Molecular recognition at a helical surface of NSF attachment protein beta

A binder for this site on NSF attachment protein beta faces a mixed surface. Methionine, phenylalanine, alanine and valine lie among lysines and other polar residues, on a helical face bordered by a loop. Covering the nonpolar groups releases water, but covering a polar group costs energy unless it finds a new partner. The problem is to meet both demands with one small fold.

The target sequence is: MDNAGKEREAVQLMAEAEKRVKASHSFLRGLFGGNTRIEEACEMYTRAANMFKMAKNWSAAGNAFCQAAKLHMQLQSKHDSATSFVDAGNAYKKADPQGKVHDCGQAPHHHRRDLRDRASGH

The starting design, a 70-residue minibinder, is: DDSLSDEVERFQRKFNRRYQRVIDFSERHGASDDDLDDLLQVLARSLANDDDADDEAFIALLERALRRRR

A model of the two together, with the target as the first chain:
Amino acid sequence: MDNAGKEREAVQLMAEAEKRVKASHSFLRGLFGGNTRIEEACEMYTRAANMFKMAKNWSAAGNAFCQAAKLHMQLQSKHDSATSFVDAGNAYKKADPQGKVHDCGQAPHHHRRDLRDRASGH
Amino acid sequence: DDSLSDEVERFQRKFNRRYQRVIDFSERHGASDDDLDDLLQVLARSLANDDDADDEAFIALLERALRRRR
């Protein structure tokens, strides 16, 4: 499997993980099915992240690890969440080694003040 | 519900702040790649314990980890 094939498979895993998270709301939310869907999504996000790493798509790897870390916190697994967050940070550092700081799951822009003024107007 | 979402965001913000401290510390001390790996393990353990230590206490942990490598 070439790098383009690895990236395509990783994108499919990301999409499938999203479907698992959405399904956690609809069927067994108050019983056991919600956590099962979230656990499956964690595995899919982690698998996608590792495939992005093998394809040297460091940005996408960081994004996938960040998603896994958030789900681990939903499962109240601080150890797994911390590990996933650190993996995300390392991937982002490889994507931009001369960059200053990469916030996990954040895309801050210098336009925030202007947008915030409009948002507060509602 | 709302409390779980707040906990996730708090934990993420704590990670972002502490990761920045590790990167800055690593640059200031000229840490090797192996040193950085050790410092990131300190970060992971600190986050997993989710203690209330301030940044000064966290920096002290990084300093101890770098000295023990010798």
């Amino acid at each position: 499997m070439d790098n383009a094939g690895k990236e395509r498979e990783a994108v499919q895993l990301m999409a499938e993980a999203e479907k698992r998270v959405k399904a956690s709301h609809s069927f067994l939310r108050g019983l056991f099915g919600g956590n099962t869907r979230i656990e499956e999504a964690c595995e899919m996000y982690t698998r996608a992240a590792n495939m992005f790493k093998m394809a040297k798509n460091w940005s996408a790897a960081g994004n996938a690890f960040c998603q896994a870390a958030k789900l681990h916190m939903q499962l109240q697994s601080k150890h797994d969440s911390a590990t996933s967050f650190v993996d995300a940070g390392n991937a982002y550092k490889k994507a931009d080694p001369q960059g200053k700081v990469h916030d996990c799951g954040q895309a801050p822009h210098h336009h925030r003040r202007d947008l915030r003024d409009r948002a507060s107007g509602h | 519900d709302d409390s779980l979402s707040d906990e996730v965001e708090r934990f993420q913000r704590k990670f972002n702040r502490r990761y920045q401290r590790v990167i800055d510390f690593s640059e200031r001390h000229g840490a090797s790649d192996d040193d950085l790996d050790d410092l990131l393990q300190v970060l992971a353990r600190s986050l997993a314990n989710d203690d209330d230590a301030d940044d000064e206490a966290f920096i002290a942990l990084l300093e101890r980890a770098l000295r023990r490598r010798r």

All structures and binding outcomes here are predictions, with no experimental measurement behind them.

In the starting model, the binder's first helix runs from the target's Q74 and M73, across F85 and V86, to the loop around V101. The second helix meets the target's V86 and A82, and the loop after it reaches H79 and K78. Every swap is made in the binder, and each mutant is compared with the reference, the best design up to that point.

The L40R mutant looks, in prediction, like a worse binder than the reference. In the binder's second helix, L40 rests against the target's V86. Arginine keeps that contact and extends to N90, while the binder's F11 picks up the target's A82. The additions do not pay off, perhaps because a charged group is costly to hold beside a nonpolar valine.

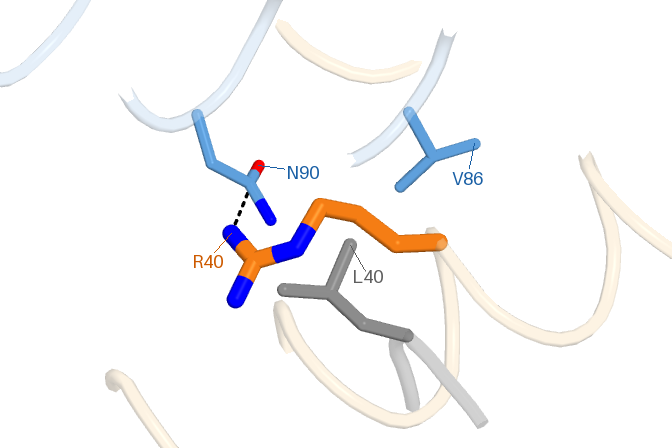
L40R beside the target's V86 and N90, with the old side chain in gray, the new one in orange and target residues in blue. Here and below, any dashes link polar atoms that lie close in one sampled model; a bond that most other predictions lack is treated as absent in the text.

In the presence of V8I and A48V, predicted binding appears greatly diminished. In the reference, V8 of the first helix lies against the target's K70 and M73, and the loop residue A48 touches H79. Both swaps add bulk, and the mutant cannot be placed reliably on the target. This pair alone does not reveal which swap is responsible.

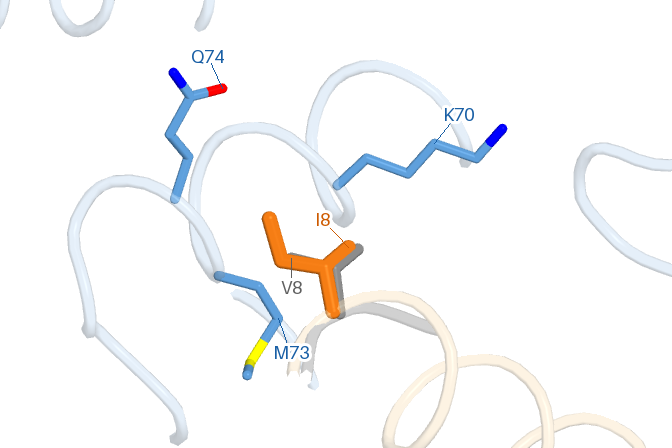
V8I with the target's K70, M73 and Q74.

Relative to the reference, L47M makes the modelled interaction stronger. Leucine in the second helix sits against the target's A82, whereas the more flexible methionine only grazes A82 and K78. The binder's D1 gains a salt bridge to the target's R29, but its N16 loosens from the target's loop and its L43 leaves V86. These contacts do not readily explain the gain. L47M enters the reference.

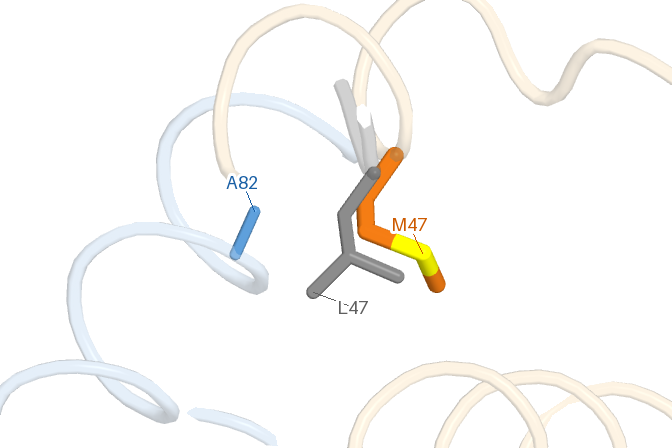
L47M next to the target's A82.

When Y19L is applied, contact with the target is expected to weaken sharply. In the first helix, Y19 lies over the target's G89 and hydrogen-bonds to the backbone of G89 and N90, as well as to the N90 side chain. Leucine yields no dependable binding geometry. Glycine leaves room for a flat ring to approach the backbone, so the likely cause is the loss of both ring and hydroxyl.

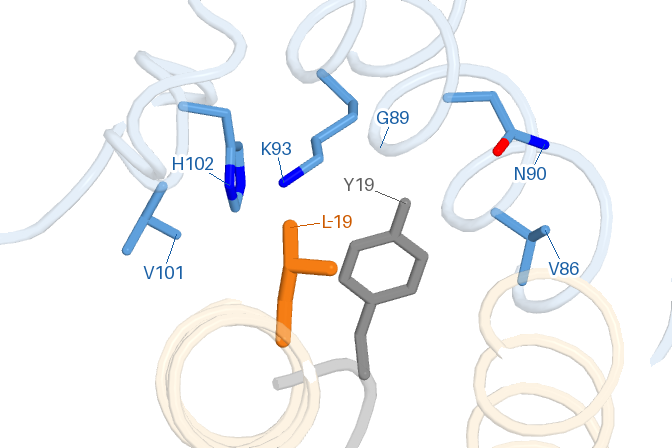
Y19L among the target's V86, G89, N90, K93, V101 and H102.

The mutant carrying Q12L and N16H shows a large loss in computed affinity. Both positions are in the first helix, where Q12 contacts the target's F85 and C104 and N16 just brushes D103. Leucine removes a polar amide and histidine introduces a ring near the target's loop. Either could be at fault, and the complex is too uncertain to tell.

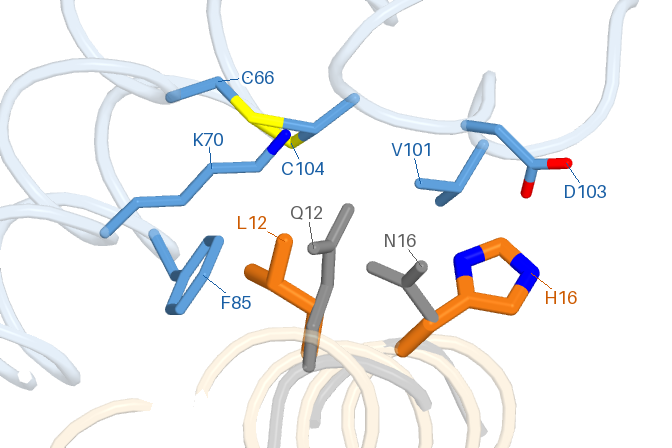
Q12L and N16H, overlaid on the reference pose, with the target's C66, K70, F85, V101, D103 and C104.

Predicted binding after F11N and A48Q is much worse than that of the reference. The F11 ring projects from the first helix between the target's M73, K78 and F85, while A48 meets H79. With amides at both positions, no trustworthy arrangement emerges. Asparagine is a poor substitute for a large nonpolar ring, though the glutamine may also contribute.

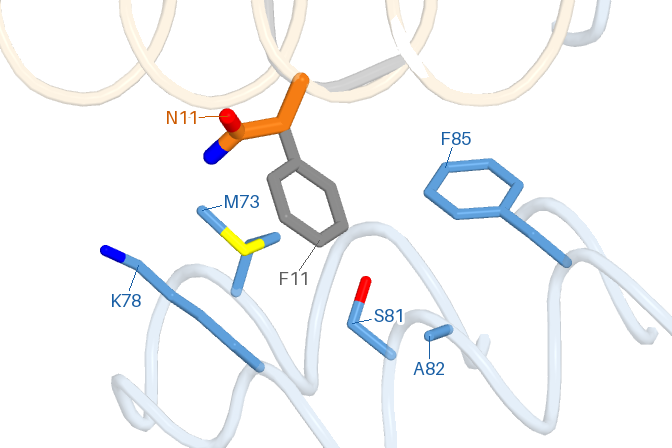
F11N, overlaid on the reference pose, with the target's M73, K78, S81, A82 and F85.

The mutant with F11I and D50T looks like a far poorer binder in the model. Isoleucine keeps position 11 nonpolar but is shorter and branched, and threonine removes the charge with which the loop residue D50 pairs with the target's K78. The binder adopts a different pose, in which neither new residue holds a consistent contact. Both swaps alter a partner of K78, and their effects cannot be separated.

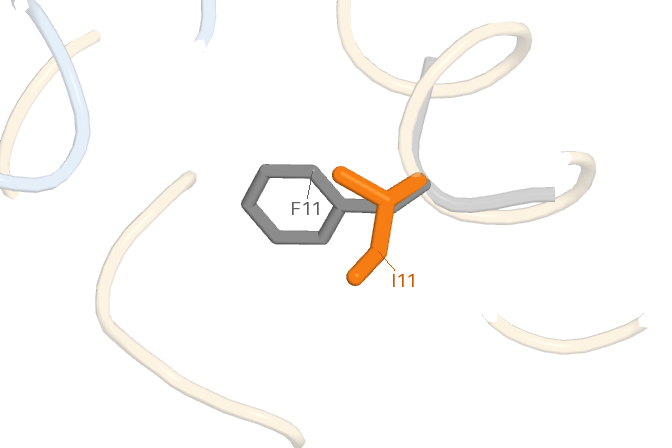
F11I with the earlier binder overlaid on the new pose, where no target residue is near enough to be drawn.

With F11D, modelled binding appears severely diminished, and no clear docking position remains. This swap isolates position 11. Aspartate might seem a natural partner for the target's K78, but it gives up the ring's contacts with M73 and F85 and would bring a charge between them. The inference is that this spot needs nonpolar cover more than an opposite charge.

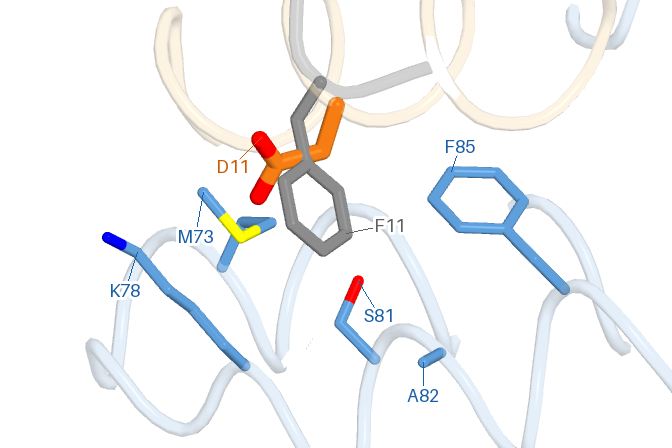
F11D, overlaid on the reference pose, with the target's M73, K78, S81, A82 and F85.

Relative to the reference, E7H and V8A make the predicted interaction much weaker. These neighbors in the first helix both touch the target's M73, and V8 also meets K70. Histidine removes a negative charge from a lysine-rich area, and alanine offers less surface than valine. Either could matter, but the mutant's placement is too doubtful to show which.

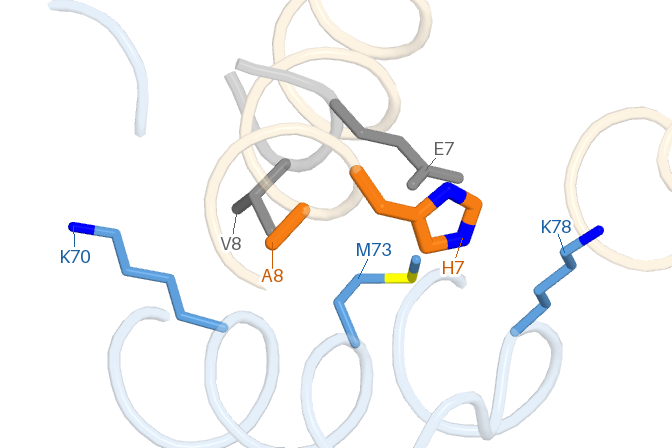
V8A and E7H near the target's K70, M73 and K78.

When A44L and D50S are applied, the modelled association weakens greatly. A44, in the second helix, only skims the target's A82, so leucine could either fill a gap or crowd it. Serine gives up the salt bridge from D50 to the target's K78. No reliable complex forms in the prediction, which leaves both crowding and lost charge as possible causes.

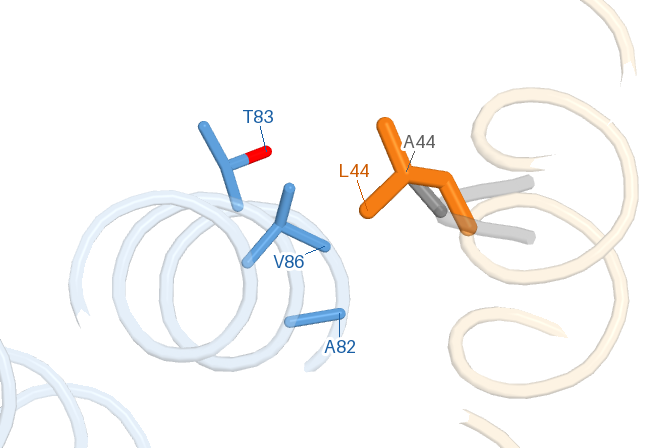
A44L facing the target's A82, T83 and V86.

The mutant combining Q20N and A48P registers a gain in predicted affinity. In the first helix, Q20 hardly reaches the target's K100 and V101, but the shorter asparagine settles against K100 and hydrogen-bonds to the V101 backbone. Proline keeps the contact of position 48 with the target's H79, adds K78, and may stiffen the binder's loop.

Elsewhere, the binder's E7 forms a salt bridge with the target's K78, and its F11 and A44 close on A82, although D50 no longer lies as snugly against K78. The credit belongs to the pair, and both swaps join the reference.

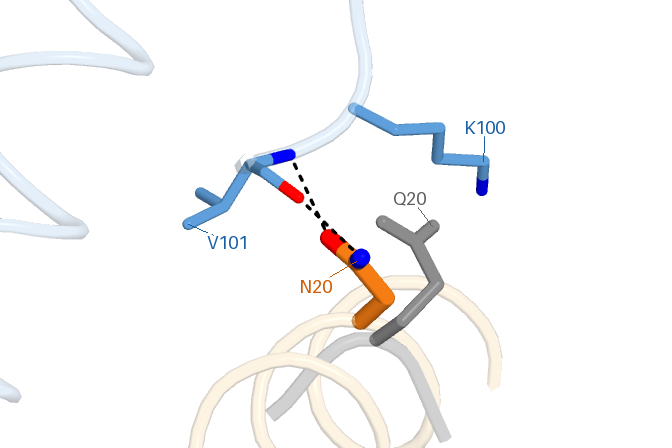
Q20N beside the target's K100 and V101.

Computed binding after L40V and A44V is on par with that of the reference. Valine at 40 still touches the target's V86, and valine at 44 adds H79 to the existing contact with A82. The second helix seems to tolerate this redistribution of nonpolar bulk, though a small loss could be masking a small gain. Neither swap is kept here.

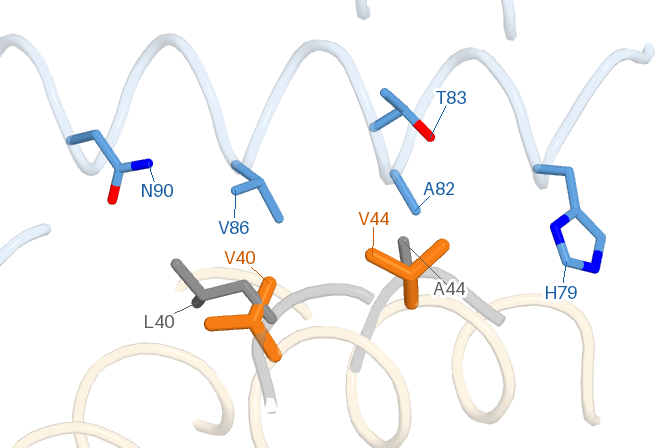
A44V and L40V with the target's H79, A82, T83, V86 and N90.

The mutant with I23D and L40R looks like neither a better nor a worse binder in prediction. In the first helix, I23 leans on the target's K93, and aspartate turns that contact into a salt bridge. Arginine at 40 leaves the target's V86 and hydrogen-bonds to N90. Polar pairings replace nonpolar contacts with no net benefit, and the reference stands.

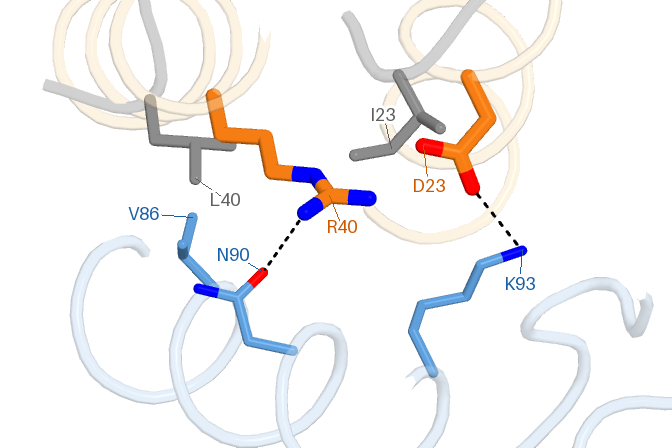
L40R and I23D near the target's V86, N90 and K93.

In the presence of F11M, predicted binding appears drastically reduced. In the current reference, F11 is surrounded by the target's M73, K78, S81, A82 and F85. Methionine is also sizeable and nonpolar, yet the binder finds no well-defined seat. Hydrophobicity alone seems insufficient, and the flat, rigid shape of the ring probably matters.

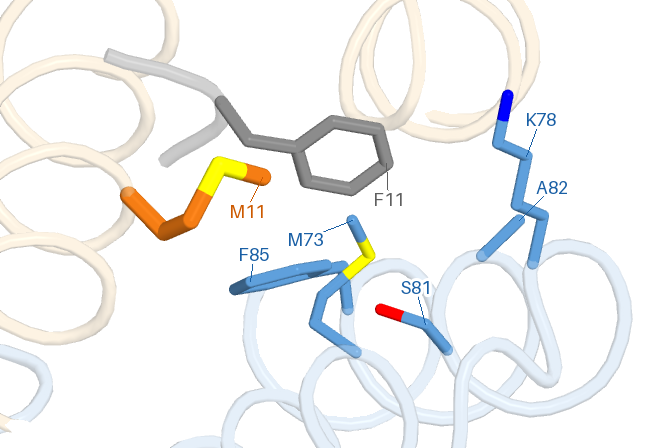
F11M among the target's M73, K78, S81, A82 and F85.

Relative to the current reference, L40R alone makes the computed interaction much weaker. Arginine retains the target's V86 and contacts N90, forming a hydrogen bond there, while the binder's N20 draws closer to the target's V101. Extra contacts again accompany a loss, consistent with a penalty for charge beside V86. Since the same swap is neutral together with I23D, that aspartate may compensate, through its salt bridge or by balancing the added charge.

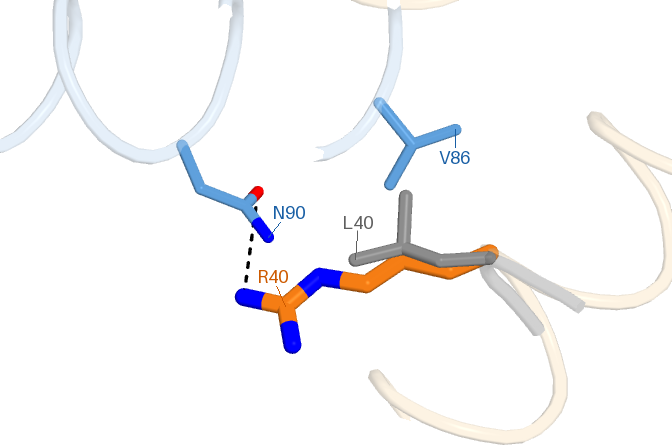
L40R with the target's V86 and N90.

When N16I and A44V are applied, contact with the target is predicted to strengthen. In the reference, N16 touches the target's V101 and hydrogen-bonds to the H102 backbone. Isoleucine forfeits that bond but lies along V101, H102 and D103. Valine at 44 extends from the target's A82 to H79 and V86, while the binder's P48 releases H79. Broader nonpolar coverage plausibly explains the gain, though neither swap is tested alone. Both are carried forward.

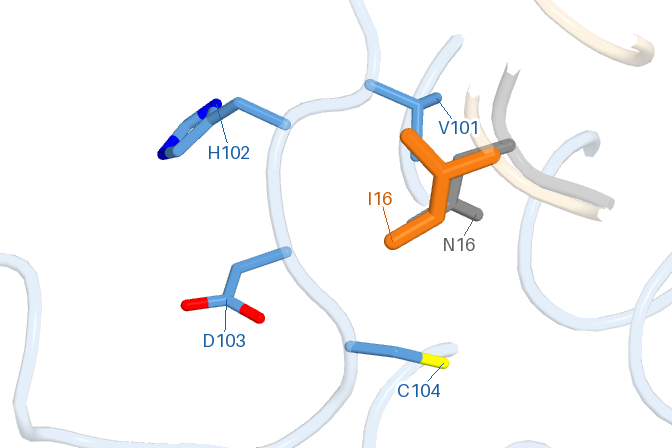
N16I beside the target's V101, H102, D103 and C104.

The mutant bearing F11M and Q12E shows a steep loss in predicted affinity. Glutamate keeps the contacts of Q12 with the target's F85 and C104, and adds a salt bridge to K70 and a hydrogen bond to the C104 backbone. Methionine retains only M73 from the ring's former surroundings. As F11M also fares badly alone, it is the likelier cause, and the new polar bonds do not rescue it.

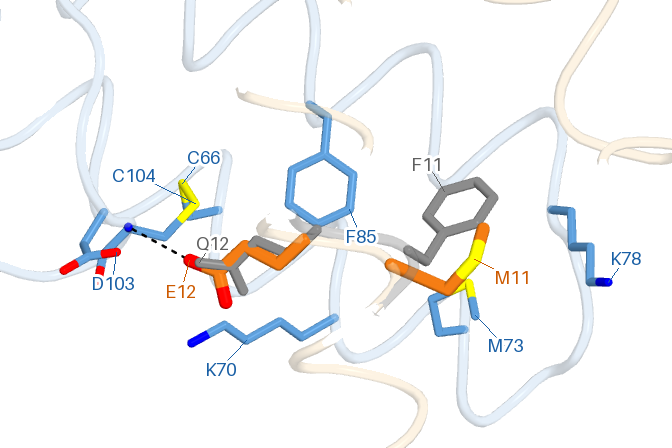
Q12E and F11M with the target's C66, K70, M73, K78, F85, D103 and C104.

Modelled binding after F11L and F15L is far worse than that of the reference. The two rings sit a turn apart on the first helix and share the target's F85, with F15 also covering V86. With leucines in their place, the binder's position becomes uncertain. This fits a need for aromatic surface, but does not establish what F15 contributes by itself.

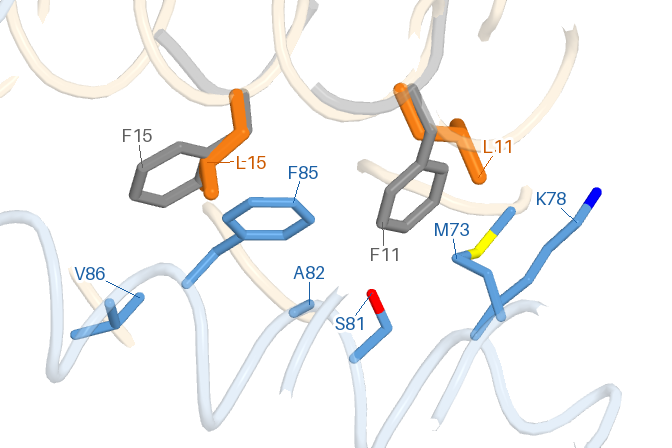
F11L and F15L, overlaid on the reference pose, with the target's M73, K78, S81, A82, F85 and V86.

The V8I mutant is predicted to bind about as well as the reference, and the swap is not kept. Isoleucine meets the target's K70 and M73 just as valine does, so its extra carbon appears to be tolerated without benefit. This points toward A48V as the cause of the earlier loss with V8I and A48V, although the reference has changed in between.

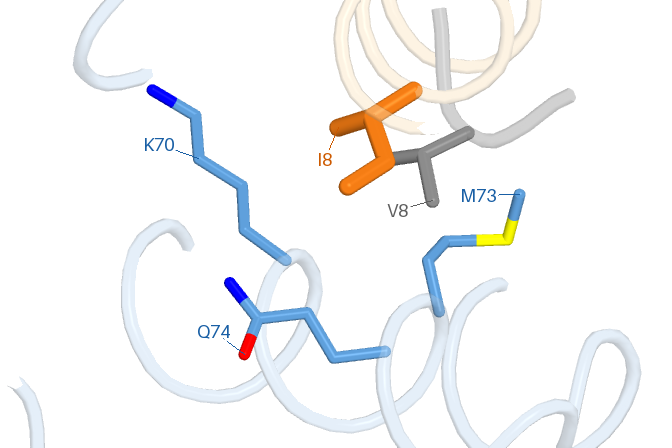
V8I against the target's K70, M73 and Q74.

The best design overall carries N16I, Q20N, A44V, L47M and A48P. It is predicted to bind far better than the starting design, and its interface is modelled with confidence.

Its sequence is: DDSLSDEVERFQRKFIRRYNRVIDFSERHGASDDDLDDLLQVLVRSMPNDDDADDEAFIALLERALRRRR

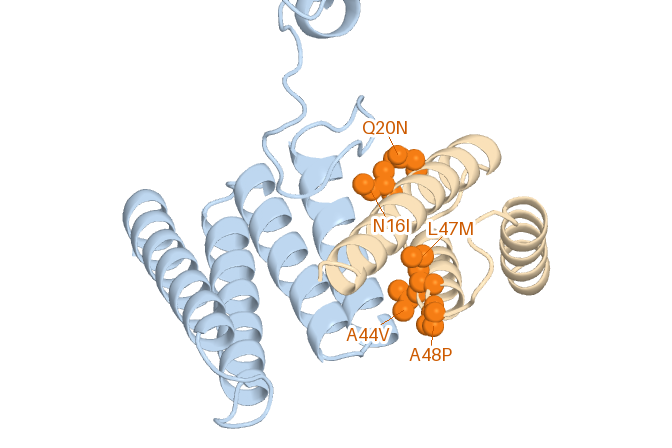
The final complex, with the target in pale blue, the binder in pale orange and the side chains that differ from the start as orange spheres.

For this target, the predictions favor an interface built on aromatic residues of the first helix. The clearest preferences are phenylalanine at binder position 11, among the target's M73, K78, S81, A82 and F85, and tyrosine at 19, over G89 and hydrogen-bonded to N90. Between them, the binder's F15 covers the target's F85 and V86, though its role is less directly tested.

Around this core, the models favor moderate nonpolar side chains on the binder: valine or isoleucine at 8, leucine at 40, methionine at 47, and isoleucine at 16 together with valine at 44. Asparagine at 20, which bonds to the backbone of the target's loop, is favored in combination with proline at 48. Acidic residues suit the rim, where the binder's E7 and D24 pair with the target's K78 and K100 in the final model.

The predictions disfavor replacing F11, even with another nonpolar residue, exchanging Y19 for leucine, and placing an uncompensated arginine at 40. Both mutants that remove the charge of the binder's D50 also fare badly, though each carries another swap. An added salt bridge or hydrogen bond does not by itself promise better predicted binding, least of all when it comes with a poorer fit around the target's F85 and V86.